# Substitutions in a nanobody against a T9SS type A sorting domain-containing protein

The target, a T9SS type A sorting domain-containing protein from the Bacteroidota/Chlorobiota group: MMKKHFFPLLLCTLLAAAISAEASAQTALRSGTAVAPAEFSLEQNYPNPFNPSTTVAFSLPVAAQVSIKVSDILGREVATVLNAPRAAGKHTVQFSAGNLPSGLYFYKIVATAGANTFSETKRMILTK

The starting nanobody, numbered sequentially along its chain: EVQLVESGGGLVQAGGSLRLSCVASGIDLGRNYTAWYRQPPGNERDWVATIYGDKTYYADSVKGRFTVSRDNAKNTLYLQMNSLEPEDTATYYCWDDGDFIWGQGTLVTVSS

Co-folded model of the target and the binder:
């Protein structure tokens, strides 16, 4: 017995997919939509602390223009990690500290998709 | 009003020890990243140490000599500085993530 999701009830109206039950179906069981993430997110960098390089991961439920920038504790922008469009999906980008001194830094994503904007800031520690 | 007040600085000979304190009011240090920075004369502020939860992090230049700690009941951050060197001469600042706030600083002078 096939469960049609509702989320897409939308669903399928939109997609006509035989098993796309949005609201579940397999129930959108968190794993369900392996195709695209359900929501925007920014992950904690890894490794953290880092020296001199770290990976920043983020998720886009839809294609967006993405900016990831690094600021120091005085609020000065000191680096740009990414400033480019990205498709829906999970993404990683590597950041290398260059000549930045050891200490605490903030990295902020701004992802813009149409009229929607997602932003989030996390902290990372550079230990040279 | 949120305030951070450092104390405990002074003149000390090389090889000596000092303990700095930073008393916070208006903000709970236990919930945030809290750090010590120092500004040597004529230079920019350098990172010294950070505490978050039960994790501590140190700049290489102070590792093994300095210990950062926090007393949540007193809402106070500490920096225990041992084996001081002339290069540790600086104004030491407490910083907290909650409002991106700095203290006024406390001067440490290490004579050779």
């Amino acid at each position: 017995m096939m469960k049609k999701h509702f989320f897409p009830l939308l669903l399928c109206t939109l997609l006509a997919a035989a098993i796309s039950a949005e609201a579940s179906a397999q129930t959108a069981l968190r794993s369900g939509t392996a195709v695209a993430p359900a929501e925007f997110s920014l992950e904690q960098n890894y490794p953290n602390p880092f020296n001199p390089s770290t990976t920043v991961a983020f998720s886009l439920p839809v294609a967006a223009q993405v900016s990831i920038k690094v600021s120091d504790i005085l609020g000065r922008e000191v680096a740009t990690v990414l400033n480019a469009p990205r498709a829906a999906g999970k993404h990683t980008v590597q950041f290398s500290a260059g000549n930045l001194p050891s200490g605490l830094y903030f990295y902020k994503i701004v992802a813009t998709a149409g009229a929607n904007t997602f932003s989030e800031t996390k902290r990372m520690i550079l230990t040279k | 009003e949120v305030q951070l007040v450092e104390s405990g600085g002074g003149l000390v000979q090389a090889g000596g020890s000092l303990r700095l304190s930073c008393v916070a009011s208006g903000i709970d240090l236990g919930r945030n990243y809290t750090a010590w920075y120092r500004q040597p004369p004529g230079n920019e502020r350098d990172w010294v140490a950070t505490i978050y939860g039960d994790k501590t992090y140190y700049a290489d230049s102070v590792k093994g000599r300095f210990t950062v700690s926090r007393d949540n009941a007193k809402n106070t951050l500490y920096l225990q500085m041992n084996s001081l060197e002339p290069e540790d001469t600086a104004t030491y600042y407490c910083w907290d993530d909650g409002d991106f706030i700095w203290g006024q600083g406390t001067l440490v002078t290490v004579s050779s």

All structures here are predicted, and every binding outcome is computed from them rather than measured.

## Step 1: Y33F

The Y33F variant, modelled in complex with the target, is seemingly a weaker binder than the parent, meaning the best design so far. The binder's Y33, in CDR1, rests against target L104 and R123. Phenylalanine keeps the ring and drops only the hydroxyl, yet the complex can no longer be placed reliably. The hydroxyl appears to matter, although the parent's contacts do not show why.

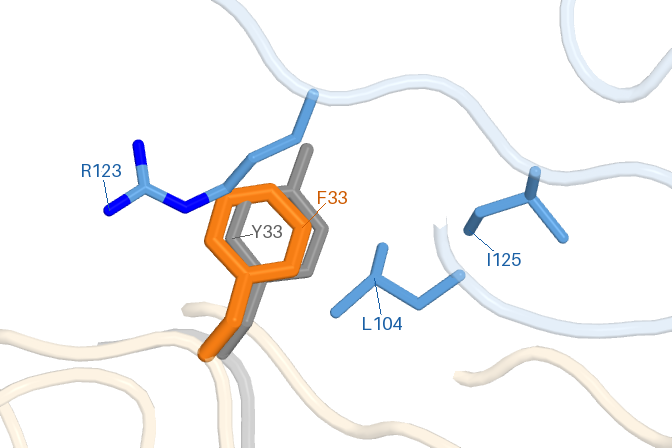
Y33F beside target L104, R123 and I125, with the old side chain gray, the new one orange and the target's residues blue. The close-ups each come from a single predicted structure, whose polar contacts are dashed; the text goes by what most predictions agree on, which may be fewer bonds.

## Step 2: Y33R/Y57E/D97Y/F100M

For Y33R/Y57E/D97Y/F100M, predicted binding is far lower. In the parent, CDR2's Y57 lies against target P49 and I125, while in CDR3, D97 forms a salt bridge with target R123 and F100 meets target F106. The variant has no dependable pose. Removing the acid while adding an arginine near R123 may be costly, but no single substitution can be blamed.

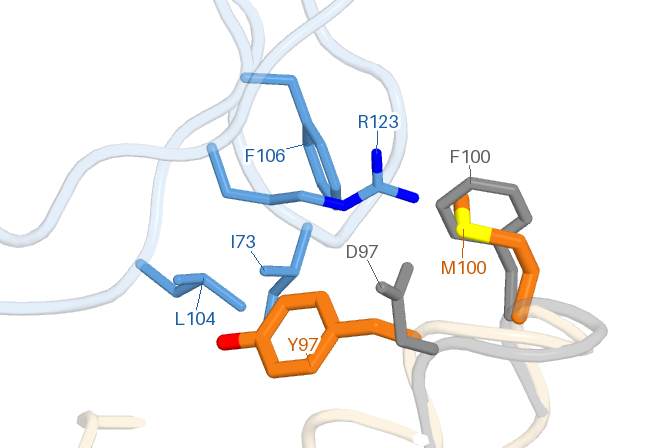
D97Y and F100M, laid onto the parent's pose, with target I73, L104, F106 and R123.

## Step 3: D97S/G98S/D99E/F100M

On this prediction, D97S/G98S/D99E/F100M would make binding much weaker. Of these CDR3 residues, G98 and D99 make no lasting contact in the parent, whereas D97 and F100 engage target R123 and F106. The variant's placement is uncertain, so a lost salt bridge and a reshaped loop both remain possible causes.

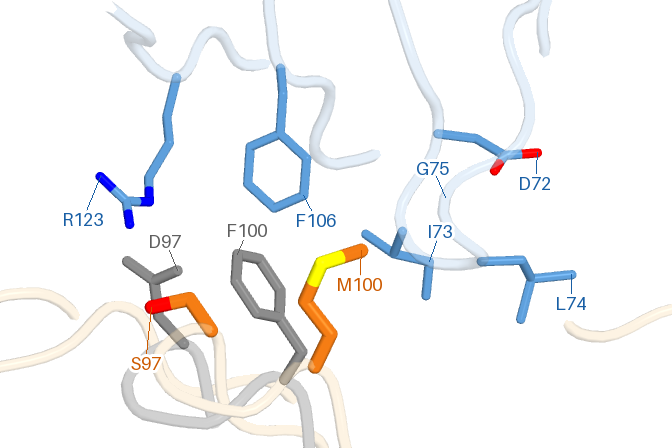
F100M and D97S among target residues including I73, F106 and R123.

## Step 4: Y57I

The computed verdict on Y57I is reduced binding. Isoleucine touches target P49 and I125 just as tyrosine does, so the contacts leave the loss unexplained. A side chain branched close to the backbone may fit this surface less well than a flat ring.

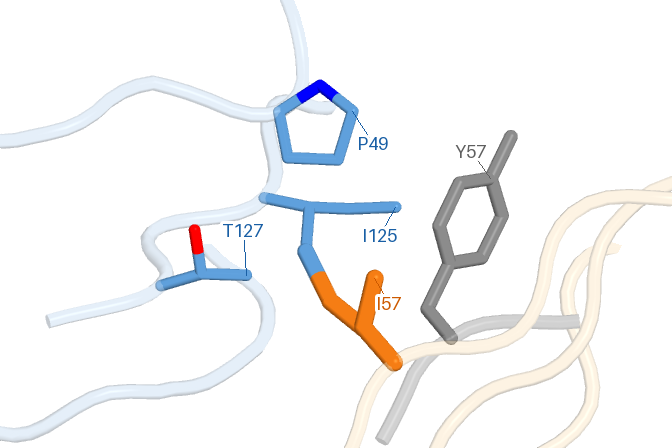
Y57I with target P49, I125 and T127.

## Step 5: Y57N

The predicted effect of Y57N on binding is roughly null, and the parent stays. The shorter, polar asparagine still meets target I125 but no longer reaches P49. This suggests that neither the proline contact nor an aromatic ring is essential here.

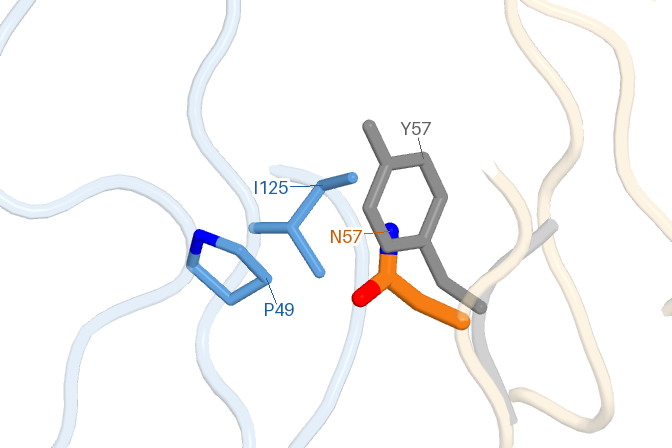
Y57N next to target P49 and I125.

## Step 6: Y33D

For the Y33D variant, we'd expect binding to be weaker than the parent's. Aspartate could in principle pair with target R123, but no trustworthy pose emerges to show it. Losing the ring that covers target L104 and R123 probably outweighs any attraction between the charges.

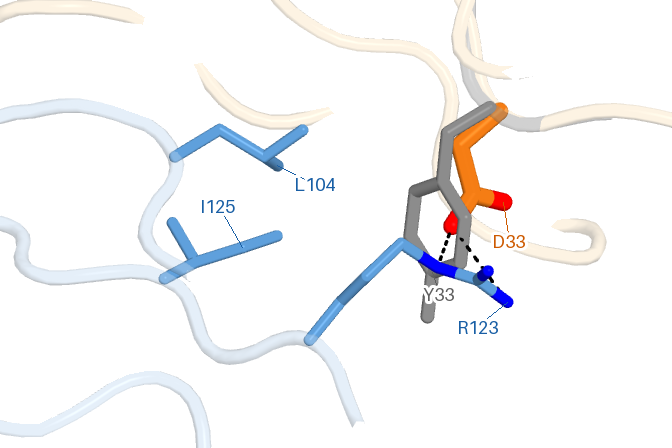
Y33D with target L104, R123 and I125.

## Step 7: D97W

Modelled with the target, the D97W variant seems a far weaker binder. The binder's D97 both leans on target R123 and pairs with its charge. Tryptophan is neutral and much larger, so it cannot keep the salt bridge and may crowd the site, though its position is too uncertain to tell.

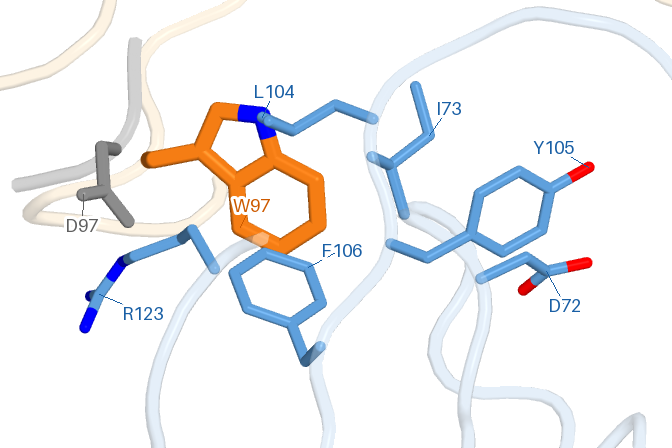
D97W, laid onto the parent's pose, with target residues including L104, F106 and R123.

## Step 8: Y57H

For Y57H, predicted binding holds about steady. Histidine keeps the contacts with target P49 and I125, and the binder's D97 additionally touches target F106. The smaller ring seems an adequate stand-in, but it brings no clear gain and is not carried forward.

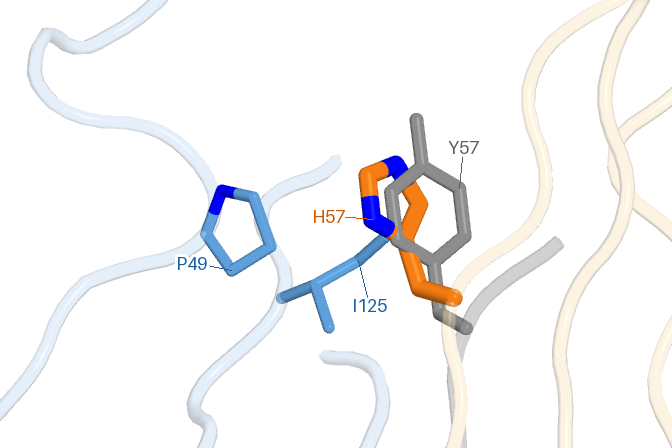
Y57H beside target P49 and I125.

## Step 9: Y33F/Y57F/D97L/F100L

As predicted here, Y33F/Y57F/D97L/F100L would make binding much weaker. The set strips both tyrosine hydroxyls, the acid facing target R123 and the ring facing target F106, and no reliable complex results. Y33F is already unfavorable alone, but the shares of the others cannot be separated.

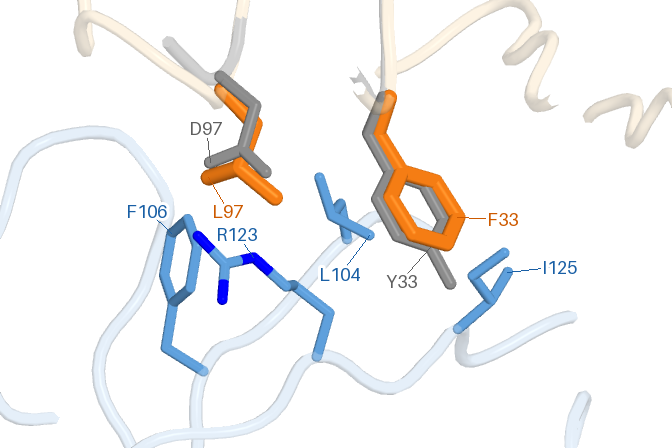
Y33F and D97L, laid onto the parent's pose, with target L104, F106, R123 and I125.

## Step 10: Y33V

The modelled verdict on Y33V is sharply reduced binding. Valine has neither tyrosine's hydroxyl nor its reach, and probably cannot span target L104 and R123. The pose is too doubtful to confirm this, but hydrophobic character alone appears insufficient here.

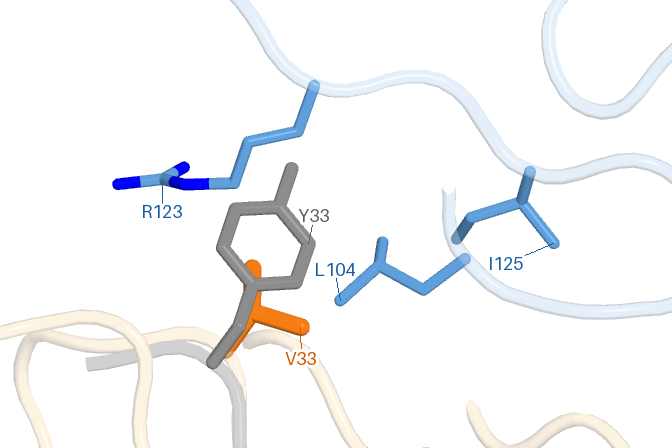
Y33V near target L104, R123 and I125.

## Step 11: D97Q

The computed effect of D97Q on binding is strongly unfavorable. Glutamine can form hydrogen bonds, but it is longer than aspartate and offers target R123 no negative charge. As with tryptophan, no settled pose is found, and the shared loss points to the salt bridge.

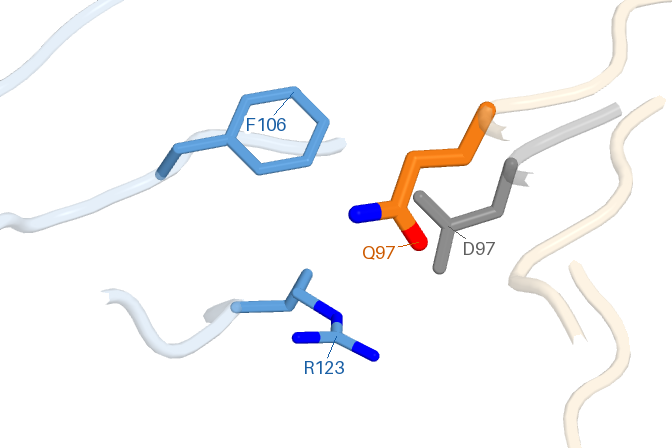
D97Q with target F106 and R123.

## Step 12: D99G

For the D99G variant, we'd expect binding to be stronger than the parent's. Neither residue at this CDR3 position holds a contact with the target, so the gain has no direct explanation. Glycine may allow a more comfortable turn between the binder's D97 and F100. D99G is carried forward in the new parent.

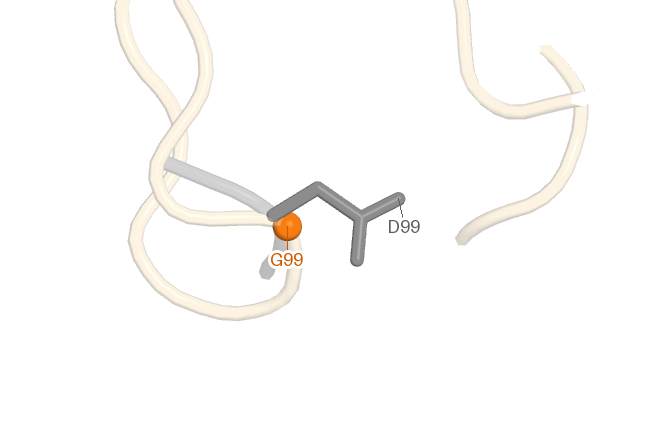
D99G, with no target residue close enough to draw.

## Step 13: Y33D on the D99G parent

Modelled on this parent, the Y33D variant is seemingly a much weaker binder. This time the contacts can be read: D33 forms a salt bridge with target R123, replacing tyrosine's packing against L104 and R123. The binder's Y52 also gains hydrogen bonds to target Q44, N48 and the backbone of R123. These polar links apparently do not make up for the tyrosine, and Y33 stays.

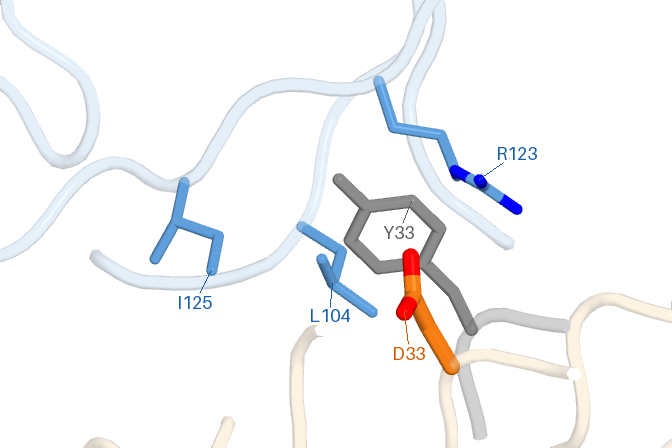
Y33D alongside target L104, R123 and I125.

## Step 14: F100K

For F100K, predicted binding is higher. Lysine keeps phenylalanine's contact with target F106, presumably through the hydrocarbon part of its side chain. It also brings a positive charge near target R123, which would ordinarily repel, so the contacts do not account for the gain. F100K joins D99G in the parent.

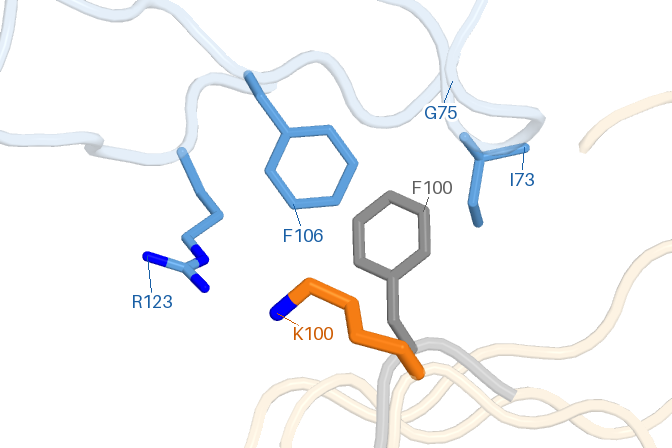
F100K with target I73, G75, F106 and R123.

## Step 15: T50V/Y57W/W95Q/D97S

On this prediction, T50V/Y57W/W95Q/D97S would make binding far weaker. In the parent, CDR2's T50 only grazes target I125, Y57 meets target P49 and I125, and CDR3's W95 covers target I73, L104 and F106. The variant cannot be positioned with confidence. Giving up both W95 and the D97 salt bridge is a plausible cause, although the CDR2 substitutions may contribute.

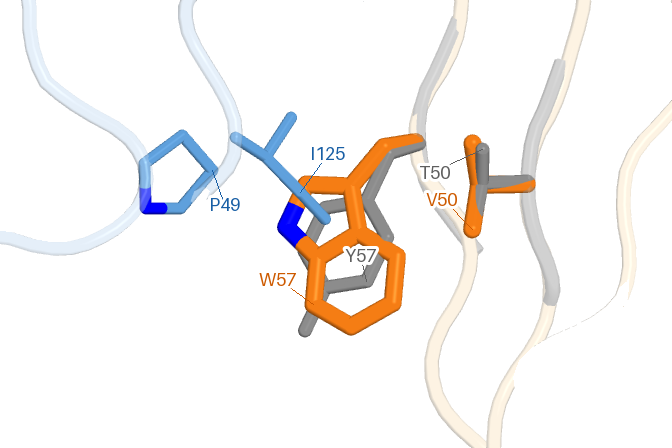
Y57W and T50V, laid onto the parent's pose, with target P49 and I125.

## Step 16: W95I

The predicted verdict on W95I is greatly reduced binding. Isoleucine retains target I73 but loses L104 and F106, suggesting that this hydrophobic patch needs the breadth of tryptophan's ring system. The charge of the binder's K100 no longer sits near target R123, but any relief is too small to compensate.

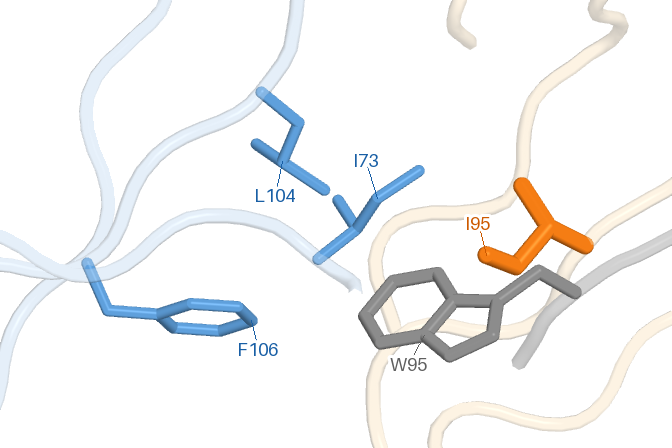
W95I beside target I73, L104 and F106.

## Step 17: D28P/T34S/Y52H/K55D

The computed effect of D28P/T34S/Y52H/K55D on binding is favorable. Binder positions 28 and 34 lie in CDR1, and 52 and 55 in CDR2, and none touches the target consistently before or after. Changes in loop shape or overall charge might be responsible, but the contacts give no answer and no substitution can take individual credit. All four are kept.

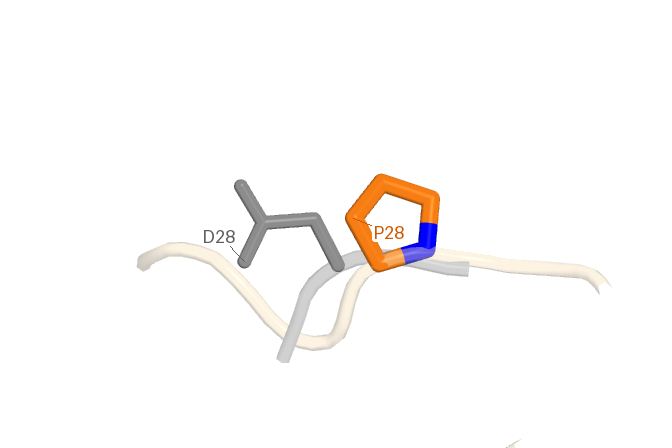
D28P, with no target residue near enough to be shown.

## The resulting design

The best design overall carries D28P/T34S/Y52H/K55D/D99G/F100K. It is predicted to bind far better than the starting nanobody, and its interface is modelled with confidence.

Its sequence: EVQLVESGGGLVQAGGSLRLSCVASGIPLGRNYSAWYRQPPGNERDWVATIHGDDTYYADSVKGRFTVSRDNAKNTLYLQMNSLEPEDTATYYCWDDGGKIWGQGTLVTVSS

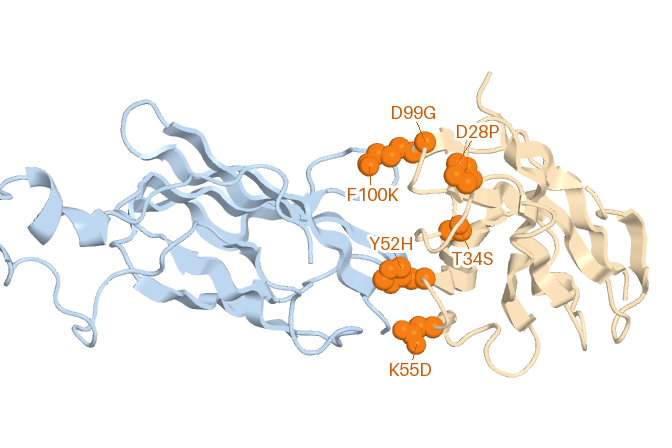
The whole final complex, with the target pale blue, the binder pale orange and the side chains that differ from the start as orange spheres.

## What this target wants from a binder

The predictions favor broad aromatic side chains over the target's hydrophobic surface, with an acid beside its R123. On the binder, that means W95 across target I73, L104 and F106, Y33 against target L104 and R123, and D97 for the salt bridge.

The binder's framework completes the modelled interface, though these positions are untested. Y37 meets target I73 and hydrogen-bonds to the L104 backbone, W47 covers target S102, G103, I125 and T127, and W102 rests on target I73 and L74.

Binder position 57 is more tolerant, with tyrosine, histidine and asparagine faring about equally against target I125. The predicted gains come from around the core: glycine at 99, lysine at 100 and the combined CDR1 and CDR2 substitutions. In the final model K100 remains near target R123 without its F106 contact, so its advantage is still unexplained.

The predictions disfavor phenylalanine, valine or aspartate at binder position 33, neutral replacements for D97, and isoleucine at 57 or 95. Trading the Y33 ring for additional polar contacts also lowers predicted binding, even when those contacts form.